The target is HPr from Bacillaceae, the small phosphocarrier protein of the bacterial sugar phosphotransferase system; the sequence below may be a single domain of it.

Target sequence: MNGIISSSVVVRNRFSFRKMLEIHQAVKKYNGTLYLSSQQKVVDASSLTKLVSFLLTVEQQTSLKIILEGNDTETHLEQFRRMLANETSIVNRNLIESSDSFQM

The site is mostly the face of a β-sheet. Tyr35, Val42 and Ile67 give it a nonpolar middle, Asp44 and Glu69 add negative charge, Lys65 adds positive charge, and Gln40 sits in a polar loop at the edge.

The binder is a nanobody, numbered straight along its chain rather than by an antibody scheme.

Starting nanobody: QVQLVESGGGLVQAEGSLRLSCLVSGDTSGALFMGWYRQAPGKQREFVARINVGDRINYADSVRGRFTISKDNSKKTLYLQMGSLQPEDTAVYYCRLESFSSYWGQGTQVTVSS

Modelled complex:
């Protein structure tokens, strides 16, 4: 059973390209999907080009939603949040369970 | 704010084909994925196919190779091309859009006769 979980953060510092690559590489190892959302824009972080373009447009002091879909979503969400700890501050957490059955 | 309307269902003989359409209206910015689900009489609704914002596609094992999901952004329409239909595919088919609010259409009936 795949789950969907999200956490909202506020962007405090700009994302370096090294950090963007670190995010992308972590996404490639995750058996699931990481979405990022800001100001009604959403990106699937599995595409490096789209991830970089998205993050370059995210302004400081704006909300960024981290959305994870797959297995073990709580554990992986914490890993992604730790990865972003120097650039973001925590606001809230949301949990949405999905009954979808498919292979990621 | 988002509305989904399915069409294209009907009665078809086994081994036949149908194409379902889902017309999407309203603001779809922020959508994570869109997909098709179905519910047969006396059964729970089950996943069929989906396509996400990154154009990644997933199918249920029971339809892999027979069904194809696609979209046309200019027409705001999601499609399900169903081939090699069997009586077990008989169900009401629903369109879904997920953006942390789940939006569903009213469904379209597909009936496959043997």
């Amino acid at each position: 059973m795949n789950g969907i979980i999200s956490s909202s953060v506020v962007v405090r510092n700009r994302f370096s390209f090294r950090k963007m690559l670190e995010i992308h590489q972590a996404v490639k190892k995750y058996n699931g999907t990481l979405y990022l959302s800001s100001q009604q824009k959403v990106v699937d972080a599995s595409s490096l080009t789209k991830l970089v373009s998205f993050l370059l447009t995210v302004e400081q002091q704006t909300s960024l939603k981290i959305i994870l879909e797959g297995n073990d979503t709580e554990t992986h969400l914490e890993q992604f949040r730790r990865m972003l700890a120097n650039e973001t501050s925590i606001v809230n957490r949301n949990l949405i369970e999905s009954s979808d059955s498919f292979q990621m | 704010q988002v509305q989904l309307v399915e069409s294209g269902g009907g009665l078809v003989q086994a081994e036949g084909s149908l194409r379902l359409s889902c017309l999407v209206s309203g603001d779809t910015s922020g959508a994570l994925f869109m997909g098709w689900y179905r519910q047969a009489p006396g059964k729970q609704r089950e996943f069929v196919a989906r396509i996400n914002v990154g154009d990644r596609i997933n199918y249920a094992d029971s339809v892999r190779g027979r069904f194809t999901i696609s979209k046309d952004n200019s027409k705001k329409t999601l499609y399900l091309q169903m081939g090699s239909l069997q009586p077990e595919d008989t169900a009401v088919y629903y369109c879904r859009l997920e953006s942390f609010s789940s939006y569903w259409g009213q469904g379209t009936q597909v009936t496959v006769s043997s």

In the starting model, CDR1 places Leu32 against the target's Tyr35, Val42 and Ile67, while Ser29 hydrogen-bonds to its Gln40. In CDR2, Arg50 forms a salt bridge with the target's Glu69 and Arg56 with its Asp44. Arg56 also hydrogen-bonds to Thr33, Asn52 hydrogen-bonds to Tyr35 and Asp44, and Val53 rests on Tyr35. In CDR3, Phe100 lies on Lys65. Every structure and every binding result here comes from calculation; none has been tested at the bench.

## Mutant 1: G30L and Y59F

G30L is in CDR1 and Y59F is at the end of CDR2. Against the starting nanobody, which is the first reference, this mutant comes out ahead in the prediction. Gly30 only grazes the target's Gln40 and Val42, whereas Leu30 makes real contact with both, probably because glycine has no side chain to offer. Residue 59 has no lasting target contact as Tyr or Phe. Both substitutions carry into the reference, though their effects can't be separated.

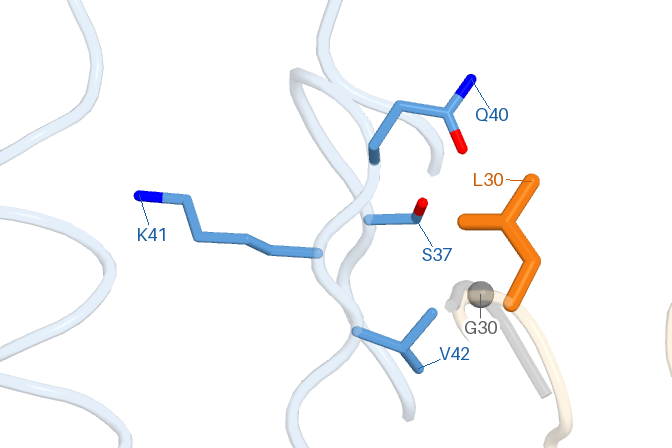
G30L in CDR1, with the old side chain in gray, the new one in orange and the target's Ser37, Gln40, Lys41 and Val42 in blue. Each close-up shows one of several predicted models, with close polar atoms joined by dashes; the description keeps to bonds found in a majority of the models.

## Mutant 2: F33Y and N58S

F33Y changes CDR1 and N58S changes CDR2. The calculation puts this mutant level with the reference, which stays as it is. Phe33 lightly touches the target's Ile4, Tyr35 and Glu69; Tyr33 keeps the last two and loses Ile4. Asn58 rests on the target's Phe102, and Ser58 reaches nothing lasting. The lost contacts seem to matter little here, at least in this pairing.

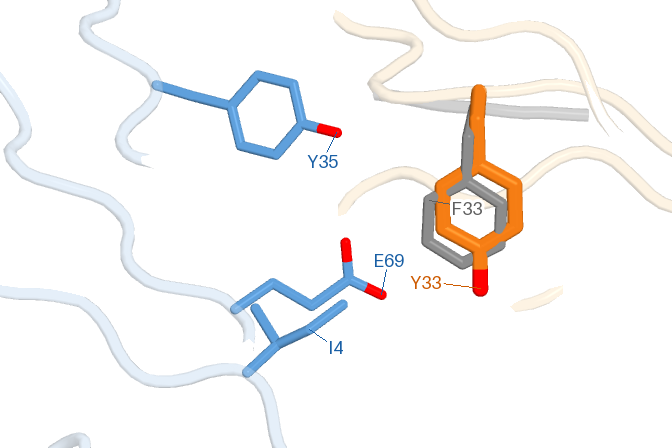
F33Y in CDR1, with the target's Ile4, Tyr35 and Glu69.

## Mutant 3: L30N and E98R

L30N revisits CDR1, and E98R swaps an acid for a base in CDR3. The mutant outperforms the reference in silico, and both substitutions are kept. The contacts don't explain why. Asn30 stays against the target's Gln40 but gives up Val42, and Arg98 has only a light touch on Ile4, where Glu98 lightly touched both Ile4 and Ile96. On paper the interface shrinks a little while the prediction improves.

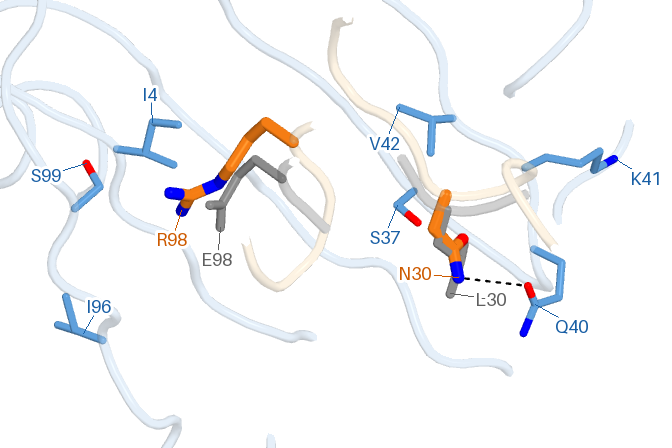
L30N and E98R, with the target's Ile4, Ser37, Gln40, Lys41, Val42, Ile96 and Ser99.

## Mutant 4: D27L and S29A

Both substitutions are in CDR1, and both replace a polar side chain with a nonpolar one. The mutant is disfavored by the calculation, so the reference stands. Ser29 hydrogen-bonds to the target's Gln40 and lies against it; Ala29 only grazes it. Asp27's light touch on Gln40 also goes. The likely reason is that neither new side chain can hydrogen-bond to this polar residue. A new salt bridge between the binder's Arg98 and the target's Asp100 doesn't make up the difference.

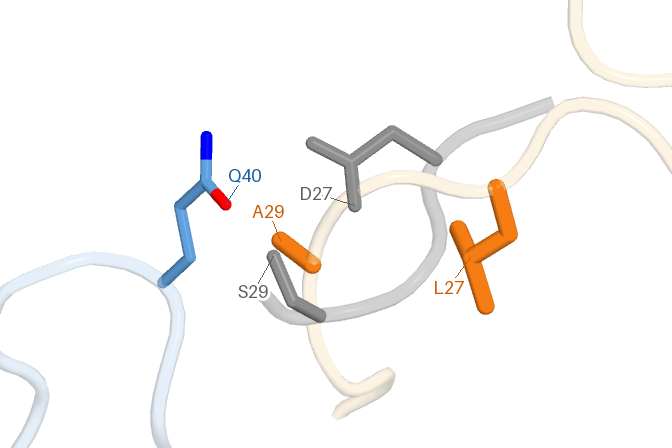
D27L and S29A in CDR1, with the target's Gln40.

## Mutant 5: N30W and R98W

This mutant puts a tryptophan in CDR1 and another in CDR3. It underperforms in silico by a wide margin, and the reference is unchanged. Asn30 sits on the target's Gln40 and Arg98 lightly touches Ile4, but the model can't place the mutant reliably, so there are no new contacts to read. Which tryptophan does the harm, or how, stays open.

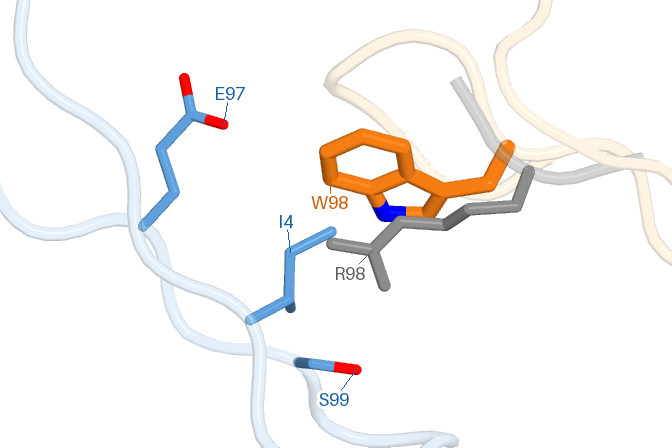
R98W in CDR3, with the target's Ile4, Glu97 and Ser99.

## Mutant 6: R96Q and R98G

Both substitutions remove an arginine from CDR3. The mutant is computed to be unfavorable, and the reference stays. Residue 96 has no lasting target contact before or after, while Gly98 loses Arg98's touch on the target's Ile4, presumably for want of a side chain. The whole binder also shifts: its Tyr37 gains contact with the target's Met104, and its Arg50 leaves Phe102. With so much moving, neither substitution can be singled out.

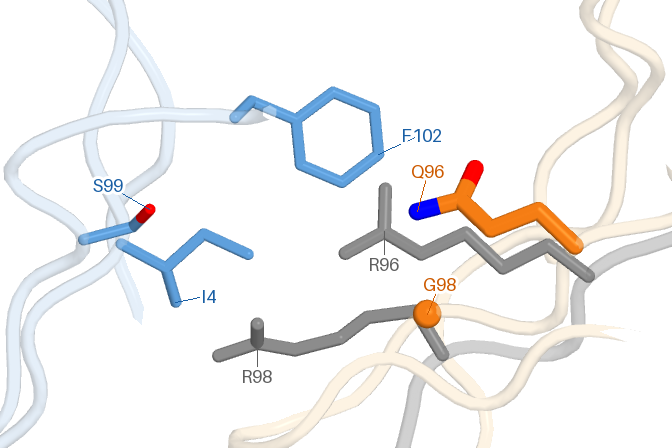
R96Q and R98G in CDR3, with the target's Ile4, Ser99 and Phe102.

## Mutant 7: N30Q, A31Y, V53W and G54Y

Two substitutions fall in CDR1 and two in CDR2, and three of the four bring in large aromatic rings. Together they are expected to hurt badly, so the reference holds. There, Val53 nestles among the target's Tyr35, Val42, Val43 and Asp44, Asn30 lies on Gln40, and Ala31 and Gly54 make only light contacts. The mutant has no trustworthy placement, so its contacts can't say which change is to blame.

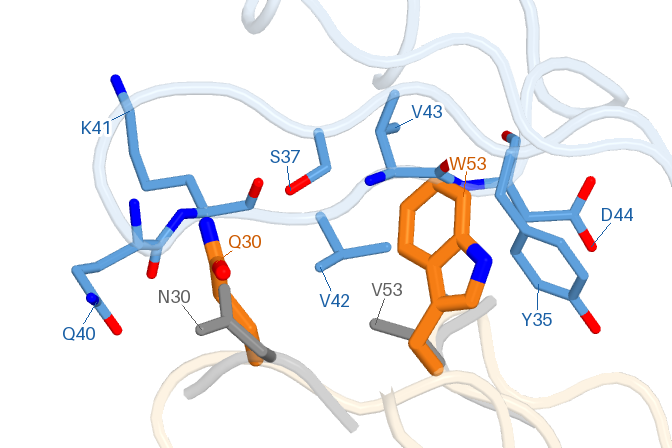
V53W and N30Q laid onto the earlier design's pose, with the target's Tyr35, Ser37, Gln40, Lys41, Val42, Val43 and Asp44.

## Mutant 8: T28S, F33W, F59Y and F100L

T28S and F33W are in CDR1, F59Y restores the original CDR2 tyrosine, and F100L is in CDR3. The mutant is favored by the calculation, and all four substitutions enter the reference. Trp33 gains a hydrogen bond to the target's Glu69, where Phe33 only brushed it. Leu100 settles on Ser6, Lys65 and Ile67, while Phe100 had no lasting contact in the reference. A plausible reading is that tryptophan adds a polar N–H that phenylalanine lacks. Residues 28 and 59 stay clear of the target, and Arg50 loses its contact with Phe102.

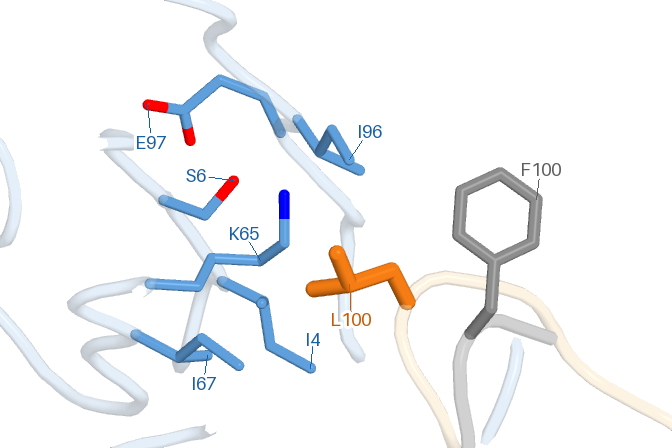
F100L in CDR3, with the target's Ile4, Ser6, Lys65, Ile67, Ile96 and Glu97.

## Mutant 9: G54S and R96H

G54S is in CDR2 and R96H in CDR3. The mutant falls behind in the prediction, and the reference remains, even though residue 54 gains contacts. Gly54 only skims the target's Asp44 and Lys50. The Ser54 side chain hydrogen-bonds to the backbone of Asp44, and its own backbone hydrogen-bonds to Lys50. Elsewhere, Trp33 moves onto Tyr35 and Glu69 but loses its hydrogen bond to Glu69, and Ser29 no longer lies against Gln40. His96 adds a faint touch on Asp100. Perhaps the gains at 54 come at the expense of better contacts nearby.

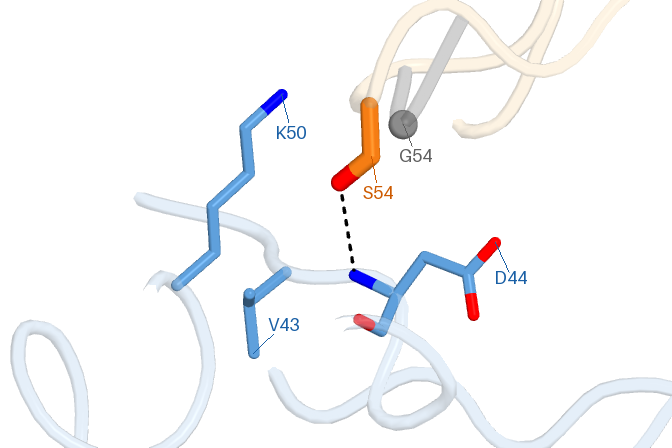
G54S in CDR2, with the target's Val43, Asp44 and Lys50.

## Mutant 10: V53N and R98K

V53N makes a nonpolar CDR2 position polar, and R98K keeps the positive charge in CDR3. The mutant is computed to be highly unfavorable, and the reference stays put. Val53 covers the target's Tyr35 and Val42. Asn53 keeps Tyr35 and hydrogen-bonds to the backbone of Val42, but no longer lies against that residue's side. Lys98 still rests on Ile4, as Arg98 does. Ser29 also loses its packing against Gln40, and Leu100 leaves Ser6. Polar asparagine may suit this nonpolar spot less well, though the contacts hardly account for so large a drop.

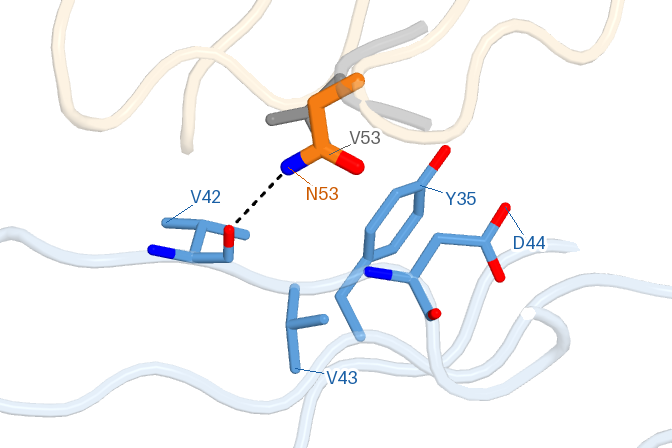
V53N in CDR2, with the target's Tyr35, Val42, Val43 and Asp44.

## Mutant 11: G54D and R96Q

This mutant pairs an acid at CDR2 position 54 with glutamine at CDR3 position 96. It is expected to hurt, and the reference is retained. Asp54 behaves much like Ser54: its side chain hydrogen-bonds to the backbone of the target's Asp44, and its backbone hydrogen-bonds to Lys50. Again Trp33 shifts onto Tyr35 and Glu69 and loses its hydrogen bond to Glu69. That shared loss may outweigh the new contacts, but residue 96 changes in both mutants too, so the case isn't closed. Gln96 itself reaches nothing.

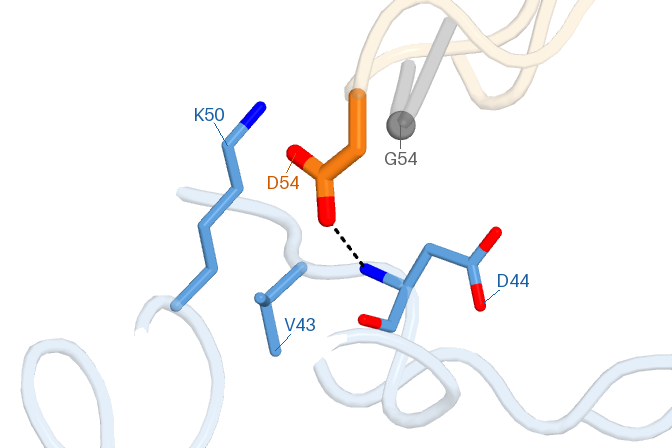
G54D in CDR2, with the target's Val43, Asp44 and Lys50.

## Mutant 12: N30Q and R98D

N30Q lengthens a CDR1 side chain, and R98D reverses a charge in CDR3. The mutant falls far behind in the prediction, leaving the reference in place. Gln30 looks busy: it hydrogen-bonds to the target's Ser37 and to the backbone of Ser38 and Gln39, and it lies on Val42. Asp98, however, trades Ile4 for Phe102. Arg50 loses its salt bridge with Glu69, Asn52 comes off Tyr35, and Arg56 swaps its hydrogen bond to Thr33 for one to Ser46. Losing an opposite-charge pair is a likely part of the cost.

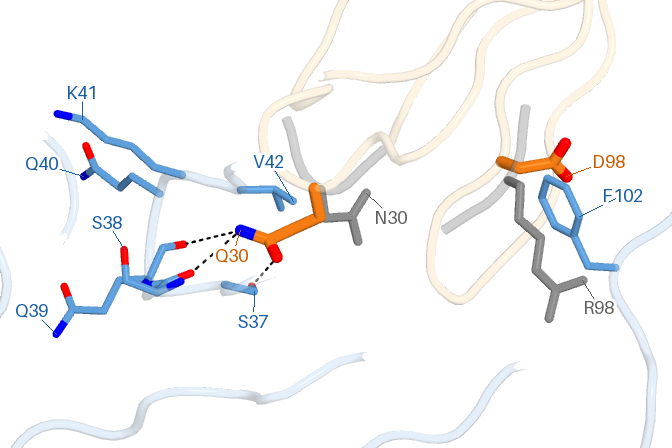
N30Q and R98D, with the target's Ser37, Ser38, Gln39, Gln40, Lys41, Val42 and Phe102.

## Mutant 13: S29Y and L32R

Both substitutions are in CDR1: a small polar residue becomes a large aromatic one, and a nonpolar residue becomes charged. The mutant is strongly disfavored by the calculation, and the reference is kept. Ser29 hydrogen-bonds to the target's Gln40, and Leu32 covers Tyr35 and Ile67. The mutant can't be placed with any confidence. A charged arginine is a poor match for Leu32's nonpolar surroundings, which may contribute, but S29Y could matter as well.

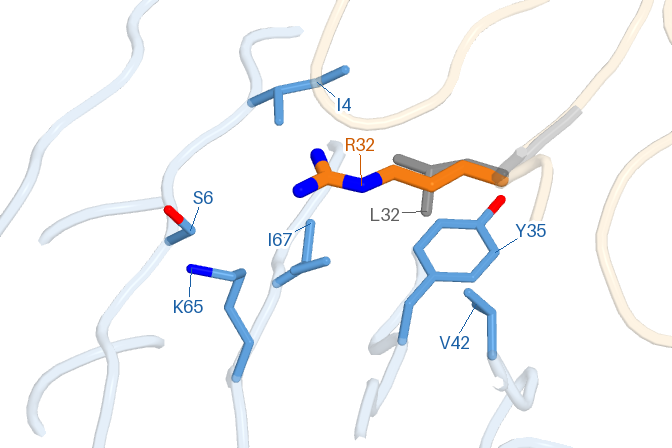
L32R laid onto the earlier design's pose, with the target's Ile4, Ser6, Tyr35, Val42, Lys65 and Ile67.

## Mutant 14: A31V, L32V, R56K and R98L

Two substitutions are in CDR1, one in CDR2 and one in CDR3, and all are fairly conservative in size. Even so, the mutant underperforms in silico by a large margin, and the reference stands. Val32 keeps the target's Tyr35 but loses Ile67, as expected of a shorter side chain. Lys56 keeps the charge yet loses both the hydrogen bond to Thr33 and the salt bridge with Asp44. Leu98 still covers Ile4, Val31 changes little, and Asn30 gains Gln40. Leu100 lets go of Ser6 and Ile67.

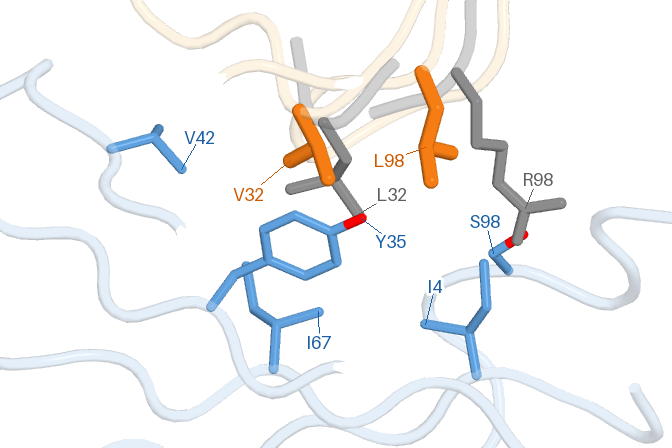
L32V and R98L, with the target's Ile4, Tyr35, Val42, Ile67 and Ser98.

## Mutant 15: W33Y, R50E, N52S and R56N

One substitution is in CDR1 and three are in CDR2, all at positions that bond to the target in the reference. The mutant is computed to be very unfavorable, and the reference doesn't move. There, Trp33 and Arg50 both engage Glu69, Asn52 hydrogen-bonds to Tyr35 and Asp44, and Arg56 holds Thr33 and Asp44. The mutant has no dependable placement. R50E would set an acid against the target's Glu69, so repulsion is a reasonable suspect, though not the only one.

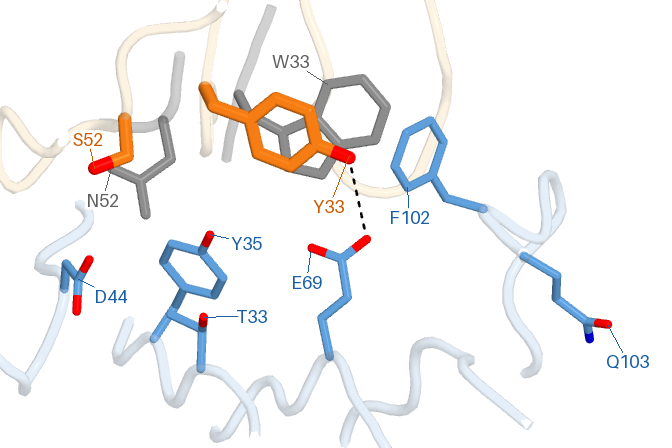
W33Y and N52S, with the target's Thr33, Tyr35, Asp44, Glu69, Phe102 and Gln103.

## Mutant 16: D55W and R96L

D55W is in CDR2 and R96L in CDR3; each replaces a charged residue with a nonpolar one. The calculation sees no real difference from the reference, which is left unchanged. Trp55 grazes the target's Lys50 just as Asp55 does, and residue 96 touches nothing lasting either way. With the contacts essentially unchanged, a flat result is unsurprising.

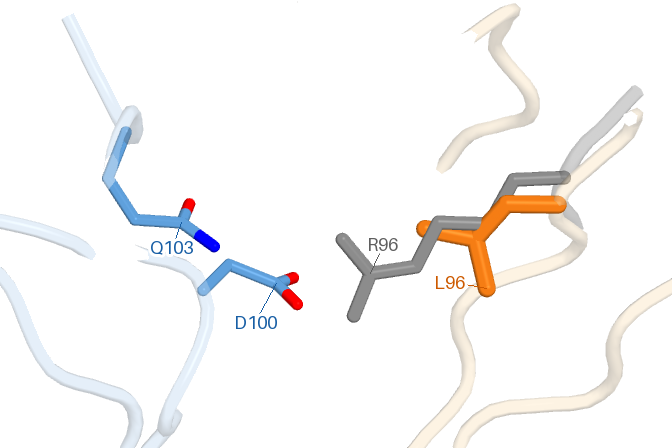
R96L in CDR3, with the target's Asp100 and Gln103.

## The best design and what the target wants

The overall best is mutant 8, which differs from the start by T28S, G30N, F33W, E98R and F100L. It is predicted to be far better than the starting nanobody, and its modelled interface is confident.

Final nanobody: QVQLVESGGGLVQAEGSLRLSCLVSGDSSNALWMGWYRQAPGKQREFVARINVGDRINYADSVRGRFTISKDNSKKTLYLQMGSLQPEDTAVYYCRLRSLSSYWGQGTQVTVSS

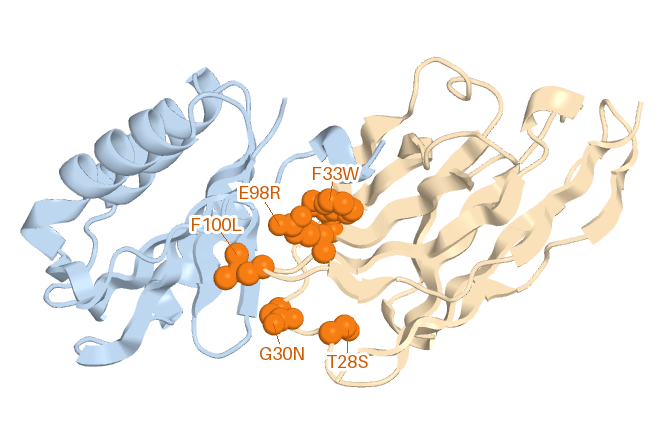
The whole final complex, with the target in pale blue, the binder in pale orange and the side chains that differ from the start as orange spheres.

For the nonpolar middle of this site, the predictions favor leucine at 32, against the target's Tyr35 and Ile67, and valine at 53, against Tyr35 and Val42. Every mutant that changes either one falls far behind, though always with other substitutions present. Leucine at 100 fits beside Ser6, Lys65 and Ile67, and tryptophan at 33 can hydrogen-bond to Glu69; the two arrive together, so their credit is shared.

For the acidic residues, the predictions favor arginine at 50 facing Glu69 and at 56 facing Asp44. Lysine at 56 loses its contacts despite having the same charge. Asparagine at 52 links Tyr35 and Asp44, and a small hydroxyl residue, serine, suits position 29 beside Gln40.

Position 30 is harder to read: leucine and asparagine appear in mutants that gain, glutamine and tryptophan in mutants that lose. Arginine at 98 is the best choice so far, without a clear contact-based reason. Glycine at 54 looks worth keeping, since serine, aspartate and tyrosine all appear in losing mutants, even where they add hydrogen bonds.

What the predictions advise against is an acid opposite Glu69, charge in the nonpolar middle, and bulky aromatics placed in several loop positions at once. The broader lesson is that a new hydrogen bond is worth little if the established contacts around it give way.